Mutating a minibinder against ribosomal protein uL10

The target is large ribosomal subunit protein uL10: MPTDAKIRRVDDLKDRLERSSITVAADYTGISVNEMTDLRRRMREAGVDFTVVKNTLTYLASEAAGRPQVREIVQGPTVIAFGYDDPLNVARAISDYIRTTRSALSIRGAVMGDGPVLPPGDVTRMASLPPKPQLVATLLGQLQSPLQRLLGVLNGPLRNLDGVLQARIRQMESPEPSE

The starting minibinder is: MRSPRERREMFETREKMLSALEEALRTRDPREARRARDYAAYLANRFGEEDPQAGIIAFLTLFLAQEILEES

Computed backbone of the complex, before any changes:
């Protein structure tokens, strides 16, 4: 029979998974106590919700959160970084830590919302993307297609598209820490 | 170097991804946002290392599709 503490931990992990925009899992084999302390500090400074997990509790939480694919990236000694706002921030924070400290920390993968697993290589490439304002500008340039000259097609969908993009731009101009 | 078959697959995947994204933006339909996200994840994984532009467009689509899903 699970203890009250295990039940509370599962519920806490479930809540974090449900709220997260990205969940990044990493293997902490070979990480010293001093390195782990420094890692926690750097994640806190980056606004990343970072924790060591027990895998069996995480499996229960991921099933309950409707994110069973999380099990695929939670194997062996595992830390999880939760992001509640900008997924790029989390990917960068972990990747930059590994690169600059030459850490033994090893990314196992990520899950965005209830989406498919992103393998470690994709997480690393995600961390190399330009900042959000530049990404939005790139997308705006991509969506200015020749189809804009076809008034009947462009008026309806482009107004909705423009509204979504404007809302996105406002979010980026007023960055707030994830809660 | 990519084969003609791989270049065709990359193009077709990219077009399906962008089509789904456009529908998701127009209709706010979460099914289309999920389709766009799934194609984007595949495109990034399969072609993103060898074609950085494909990777960039795929991750942009992932971010925007996920924003639609989280705001709805």
């Amino acid at each position: 029979m699970p203890t009250d503490a295990k039940i509370r931990r599962v519920d806490d992990l479930k809540d974090r998974l449900e709220r997260s925009s990205i969940t990044v899992a990493a293997d902490y084999t070979g990480i010293s106590v001093n390195e782990m302390t420094d890692l926690r500090r750097r994640m806190r400074e980056a606004g990343v919700d970072f924790t060591v997990v027990k895998n069996t509790l995480t499996y229960l939480a991921s099933e309950a959160a409707g994110r069973p694919q999380v099990r695929e990236i939670v194997q062996g000694p595992t830390v999880i970084a939760f992001g509640y706002d900008d997924p790029l921030n989390v990917a960068r924070a972990i990747s930059d830590y590994i690169r600059t400290t030459r850490s033994a920390l090893s990314i196992r993968g990520a899950v965005m919302g209830d989406g498919p697993v992103l393998p470690p290589g994709d997480v690393t490439r995600m961390a190399s993307l330009p900042p959000k304002p530049q990404l939005v500008a790139t997308l705006l340039g991509q969506l200015q297609s020749p189809l804009q000259r076809l008034l009947g097609v462009l008026n309806g969908p482009l107004r909705n598209l423009d509204g979504v993009l404007q809302a996105r731009i406002r979010q980026m101009e007023s960055p707030e820490p994830s809660e | 170097m990519r084969s003609p078959r791989e270049r065709r697959e990359m193009f077709e995947t990219r077009e399906k991804m962008l089509s789904a994204l456009e529908e998701a933006l127009r209709t706010r339909d979460p099914r289309e946002a999920r389709r766009a996200r799934d194609y984007a994840a595949y495109l990034a994984n399969r072609f993103g290392e060898e074609d950085p532009q494909a990777g960039i467009i795929a991750f942009l689509t992932l971010f925007l599709a996920q924003e639609i899903l989280e705001e709805s």

All structures and outcomes here come from computational predictions assessed at the binding interface, not from measurements.

Round 1. The mutations are L60K, Q66L and E70I, and predicted affinity worsens greatly. In the starting design, our first template, binder Leu60 rests against target Leu135, Gln66 against target Met112, and Glu70 grazes target Ser20 and Ser21. The mutant cannot be placed reliably on the target. Putting a charged lysine at a hydrophobic contact is a plausible cause, but the three effects cannot be separated.

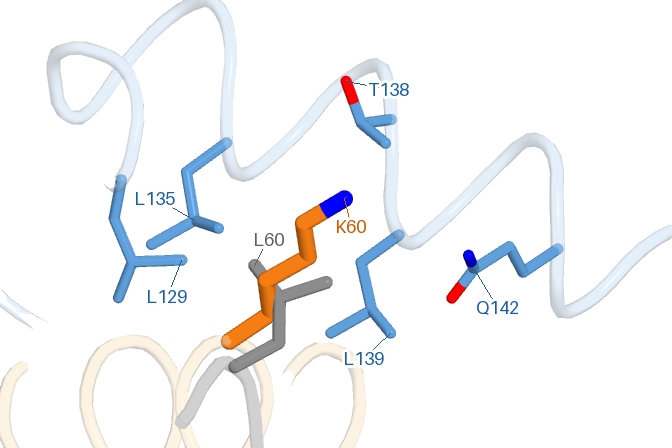
L60K near target Leu135, Thr138 and Leu139, with the old side chain in gray, the new one in orange and target residues in blue. Here and below, any dashes link polar atoms that lie close in one sampled model; the text counts only contacts that most of the models share.

Round 2. With L62Y and Q66L in place, the binder is expected to bind far worse. Binder Leu62 lightly touches target Met112 and Leu118 in the template, while the mutant has no dependable bound arrangement. Tyrosine may be too bulky here, or the fault may lie with Q66L, which both rounds so far share.

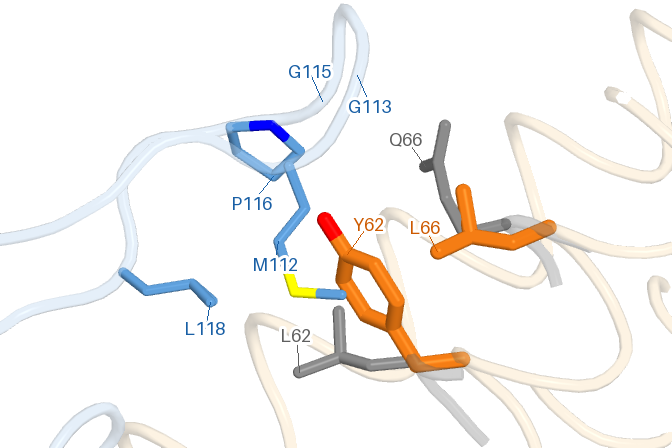
L62Y and Q66L near target Met112, Pro116 and Leu118.

Round 3. G48A sharply weakens predicted affinity. Binder Gly48 only brushes target Arg125, whereas alanine presses against it. The binder shifts, and its Glu49 stops packing against that arginine. New contacts from binder Leu18 to target Leu143 and from Ile57 to target Thr138 do not compensate. There may be no room here even for a methyl group.

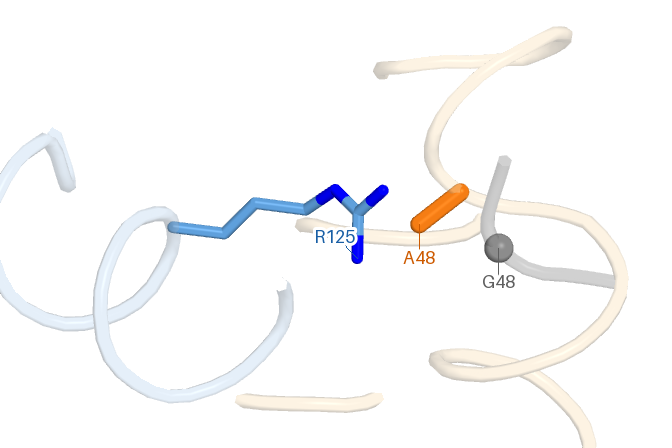
G48A beside target Arg125.

Round 4. For E49Y with E67Q, modelled affinity is severely compromised. In the template, binder Glu49 forms a salt bridge with target Arg125, and binder Glu67 has no stable partner. No trustworthy complex emerges for the mutant. Removing two negative charges, including the bridging one, may be responsible, though neither mutation is tested alone.

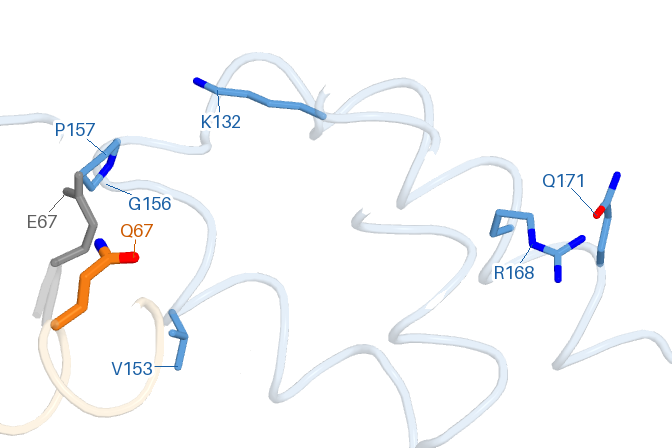
E67Q with target residues including Lys132, Val153 and Arg168.

Round 5. The mutation is E70D, and predicted affinity improves. Binder Glu70 skims target Ser20 and Ser21. Aspartate, one methylene shorter with the same charge, makes no lasting contact, and the binder settles differently. The contacts do not explain the gain. This design becomes the template.

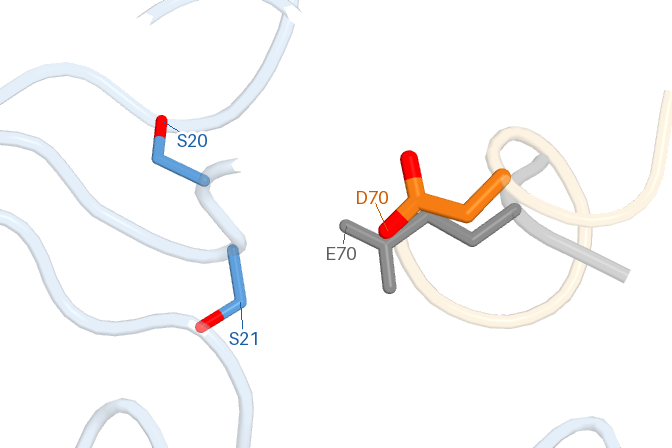
E70D near target Ser20 and Ser21.

Round 6. With R14L, the binder is predicted to bind much worse. Neither side chain at this helix 1 position holds a steady contact with the target, yet the binder moves. Losing the charge may act indirectly, but the contacts offer no clear reason.

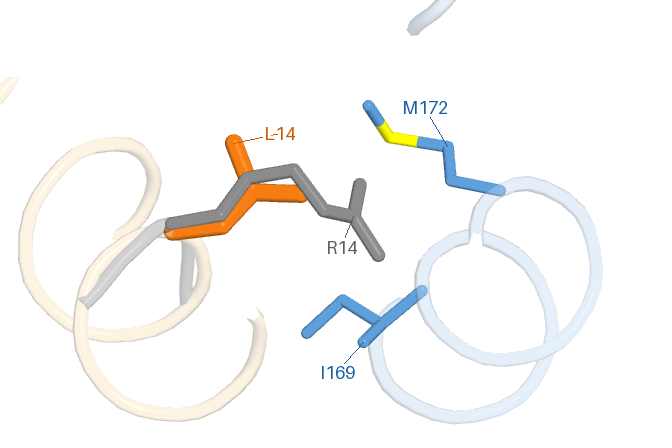
R14L with target Ile169 and Met172, the old binder superimposed on the new pose.

Round 7. A41G greatly weakens computed affinity. The methyl group of binder Ala41, on helix 2, lies against target Pro116, and glycine loses that contact. The small nonpolar fit probably matters, and glycine's flexibility may also destabilize the helix.

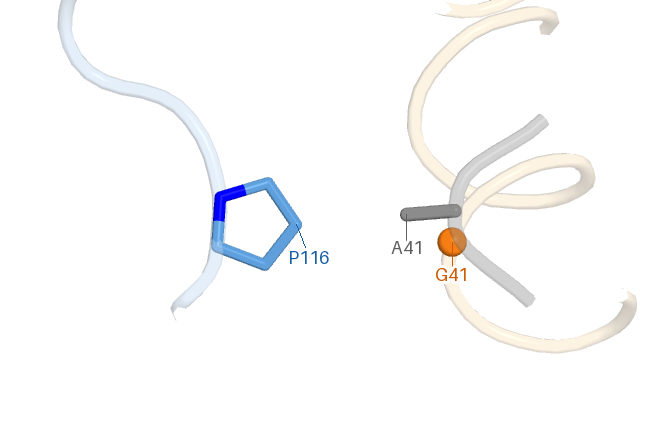
A41G beside target Pro116.

Round 8. For Q66R, predicted affinity is badly compromised. Both glutamine and arginine at this helix 3 position lean on target Met112, but arginine also brings a positive charge close to target Arg67. Repulsion is the likely cost, which neutral glutamine avoids.

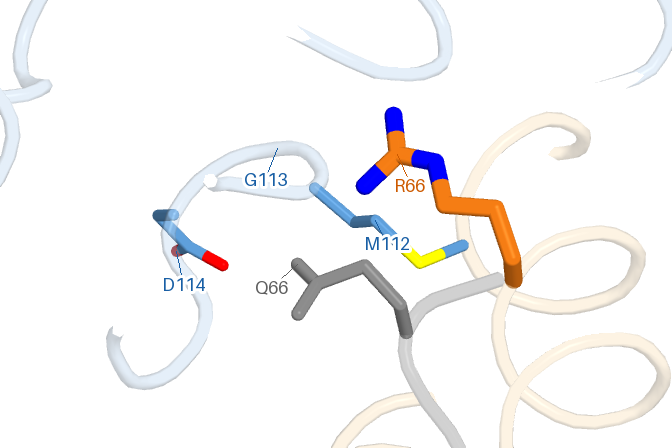
Q66R near target Met112, Gly113 and Asp114.

Round 9. The mutations are E6S and N45T, and modelled affinity improves. On helix 2, binder Asn45 only grazes target Pro119, Asp122 and Arg125. Threonine sits against the proline and hydrogen-bonds to the aspartate as the binder repositions. Its methyl and hydroxyl groups seem well matched to this mixed surface. Binder position 6 has no stable contact before or after, so N45T is the likelier contributor, although it is not isolated. Both mutations enter the template.

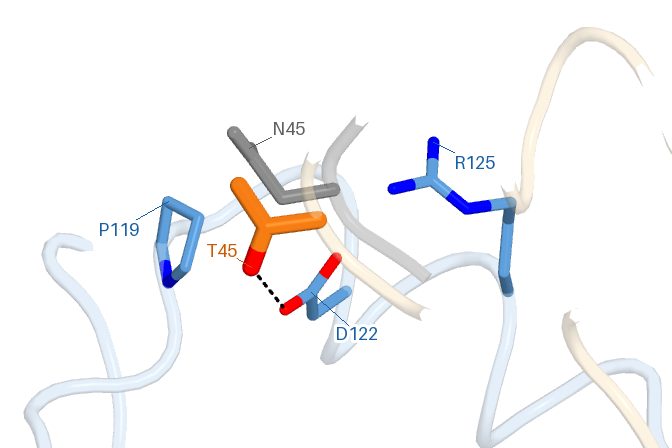
N45T near target Pro119, Asp122 and Arg125.

Round 10. With A44E in place, the binder is expected to bind worse. Binder Ala44 scarcely reaches target Asp122 and Arg125. Glutamate forms a salt bridge with the arginine but also lies against the negatively charged aspartate, and binder Leu62 loses its packing with target Met112 and Leu118. These costs apparently outweigh the new bridge.

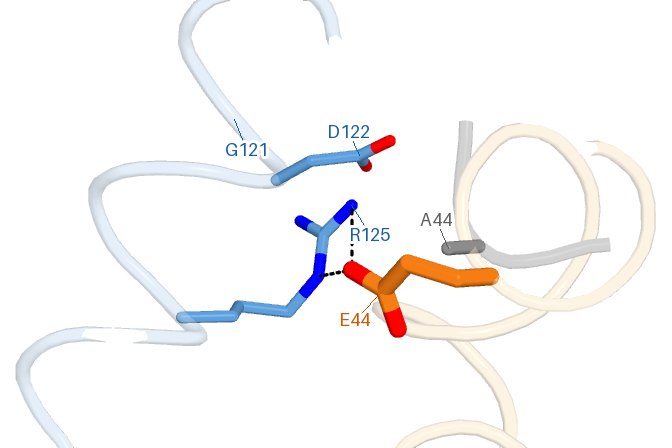
A44E near target Gly121, Asp122 and Arg125.

Round 11. Together, R28G, I57L and L60A improve predicted affinity. Binder Ile57 just brushes target Leu139, whereas leucine nestles against target Thr138, Leu139 and Gln142. Binder Ala60 retains the contacts of Leu60 with target Leu135 and Leu139, and the loop mutation R28G removes a faint contact with target Pro157. Elsewhere, binder Leu21 gains target Leu139, Phe63 gains target Leu135, and Glu22 hydrogen-bonds to the backbone of target Ser145. Binder Ile56 and Phe59 release target Leu129 and Arg125, respectively. The reshaped helix 3 may fit more closely, but no single mutation can be credited. All three enter the template.

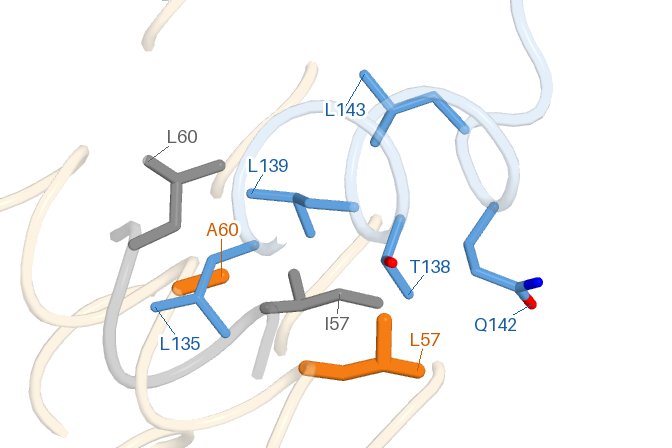
I57L and L60A near target Leu135, Thr138, Leu139 and Gln142.

Round 12. For E71N, computed affinity is essentially unaltered. Binder Glu71 makes only marginal contact with target Asn160, and asparagine has no steady partner. Binder Leu18 picks up target Leu143 while binder Glu22 loses its hydrogen bonds to target Ser145, changes that may offset each other. The template keeps Glu71.

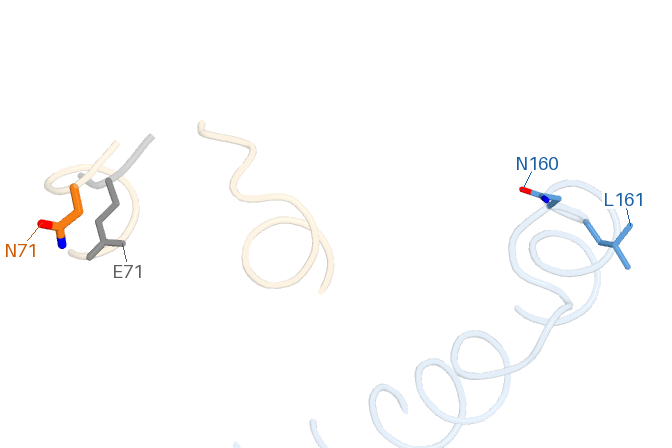
E71N near target Asn160 and Leu161.

Round 13. The mutations are T45A, L57I and F63A, and predicted affinity worsens greatly. Binder Phe63 fills a hydrophobic patch of target Pro87, Leu88, Met112, Met126, Leu129 and Leu135, where alanine merely grazes Met112. Binder Ala45 still meets target Pro119 but loses the hydrogen bond to Asp122, and binder Ile57 loses target Thr138. Packing gained elsewhere does not make up for this. Removing the aromatic ring is probably the main cost, though all three mutations may contribute.

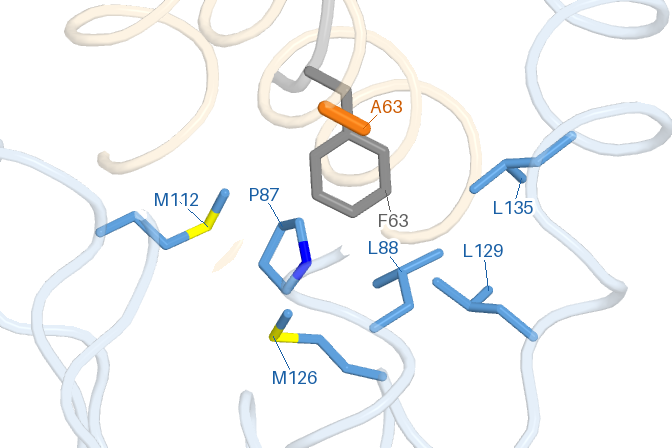
F63A among target Pro87, Leu88, Met112, Met126, Leu129 and Leu135.

Round 14. With T27F, F59I and E67F, the binder is predicted to bind far worse. Binder Phe67 trades the glutamate's salt bridge with target Lys132 for contact with target Asp162, an unpromising partner for a nonpolar ring. Binder Ile59 keeps target Met126 and Leu129 but loses Asp122, and binder Phe27 hardly reaches target Glu173. The binder also shifts, gaining some contacts and losing others. The broken bridge and the smaller side chain at position 59 are both plausible causes.

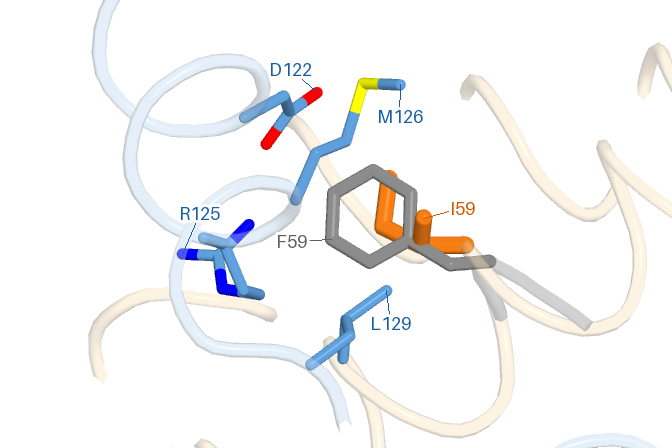
F59I near target Asp122, Arg125, Met126 and Leu129.

Round 15. R37N strongly weakens modelled affinity. Binder Arg37, on helix 2, forms a salt bridge with target Asp114 and lies against Gly115. Asparagine only skims target Gly115 and Pro116, and binder Gln66 slips from target Met112 to Gly113. This site appears to need arginine's reach and positive charge.

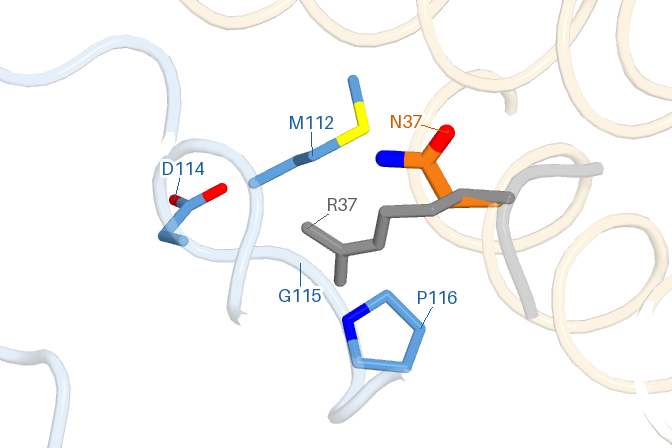
R37N near target Asp114, Gly115 and Pro116.

The best design is the template from round 11, carrying E6S, R28G, N45T, I57L, L60A and E70D. It has a confidently modelled interface and is predicted to bind far better than the start.

Its sequence is: MRSPRSRREMFETREKMLSALEEALRTGDPREARRARDYAAYLATRFGEEDPQAGILAFATLFLAQEILDES

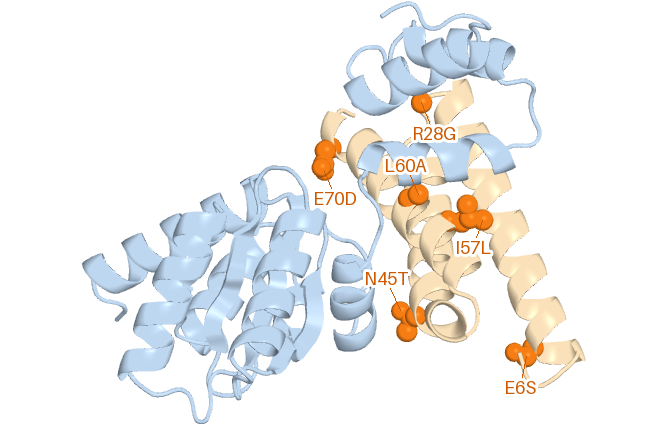
The whole final complex, with the target in pale blue, the binder in pale orange and side chains that differ from the start as orange spheres.

The predictions favor a hydrophobic face on binder helix 3: aromatic Phe59 and Phe63 against the patch around target Met126 and Leu129, and Leu57 with a small Ala60 around target Leu139. These preferences are inferred from combined mutations. Helix 1 extends the interface, with binder Arg14 hydrogen-bonding to target Gln142 and binder Glu22 to target Gln144 and Ser145.

On helix 2, they favor compact side chains: Ala41 against target Pro116, Thr45 spanning target Pro119 and Asp122, and Gly48 beside target Arg125. They also favor complementary charges, with binder Arg37 at target Asp114, Glu49 near target Arg125 and Glu67 at target Lys132. They argue against trimming the aromatic rings or Ala41, enlarging Gly48, replacing Arg14 with leucine, and placing like charges together, as glutamate at binder position 44 and arginine at position 66 do.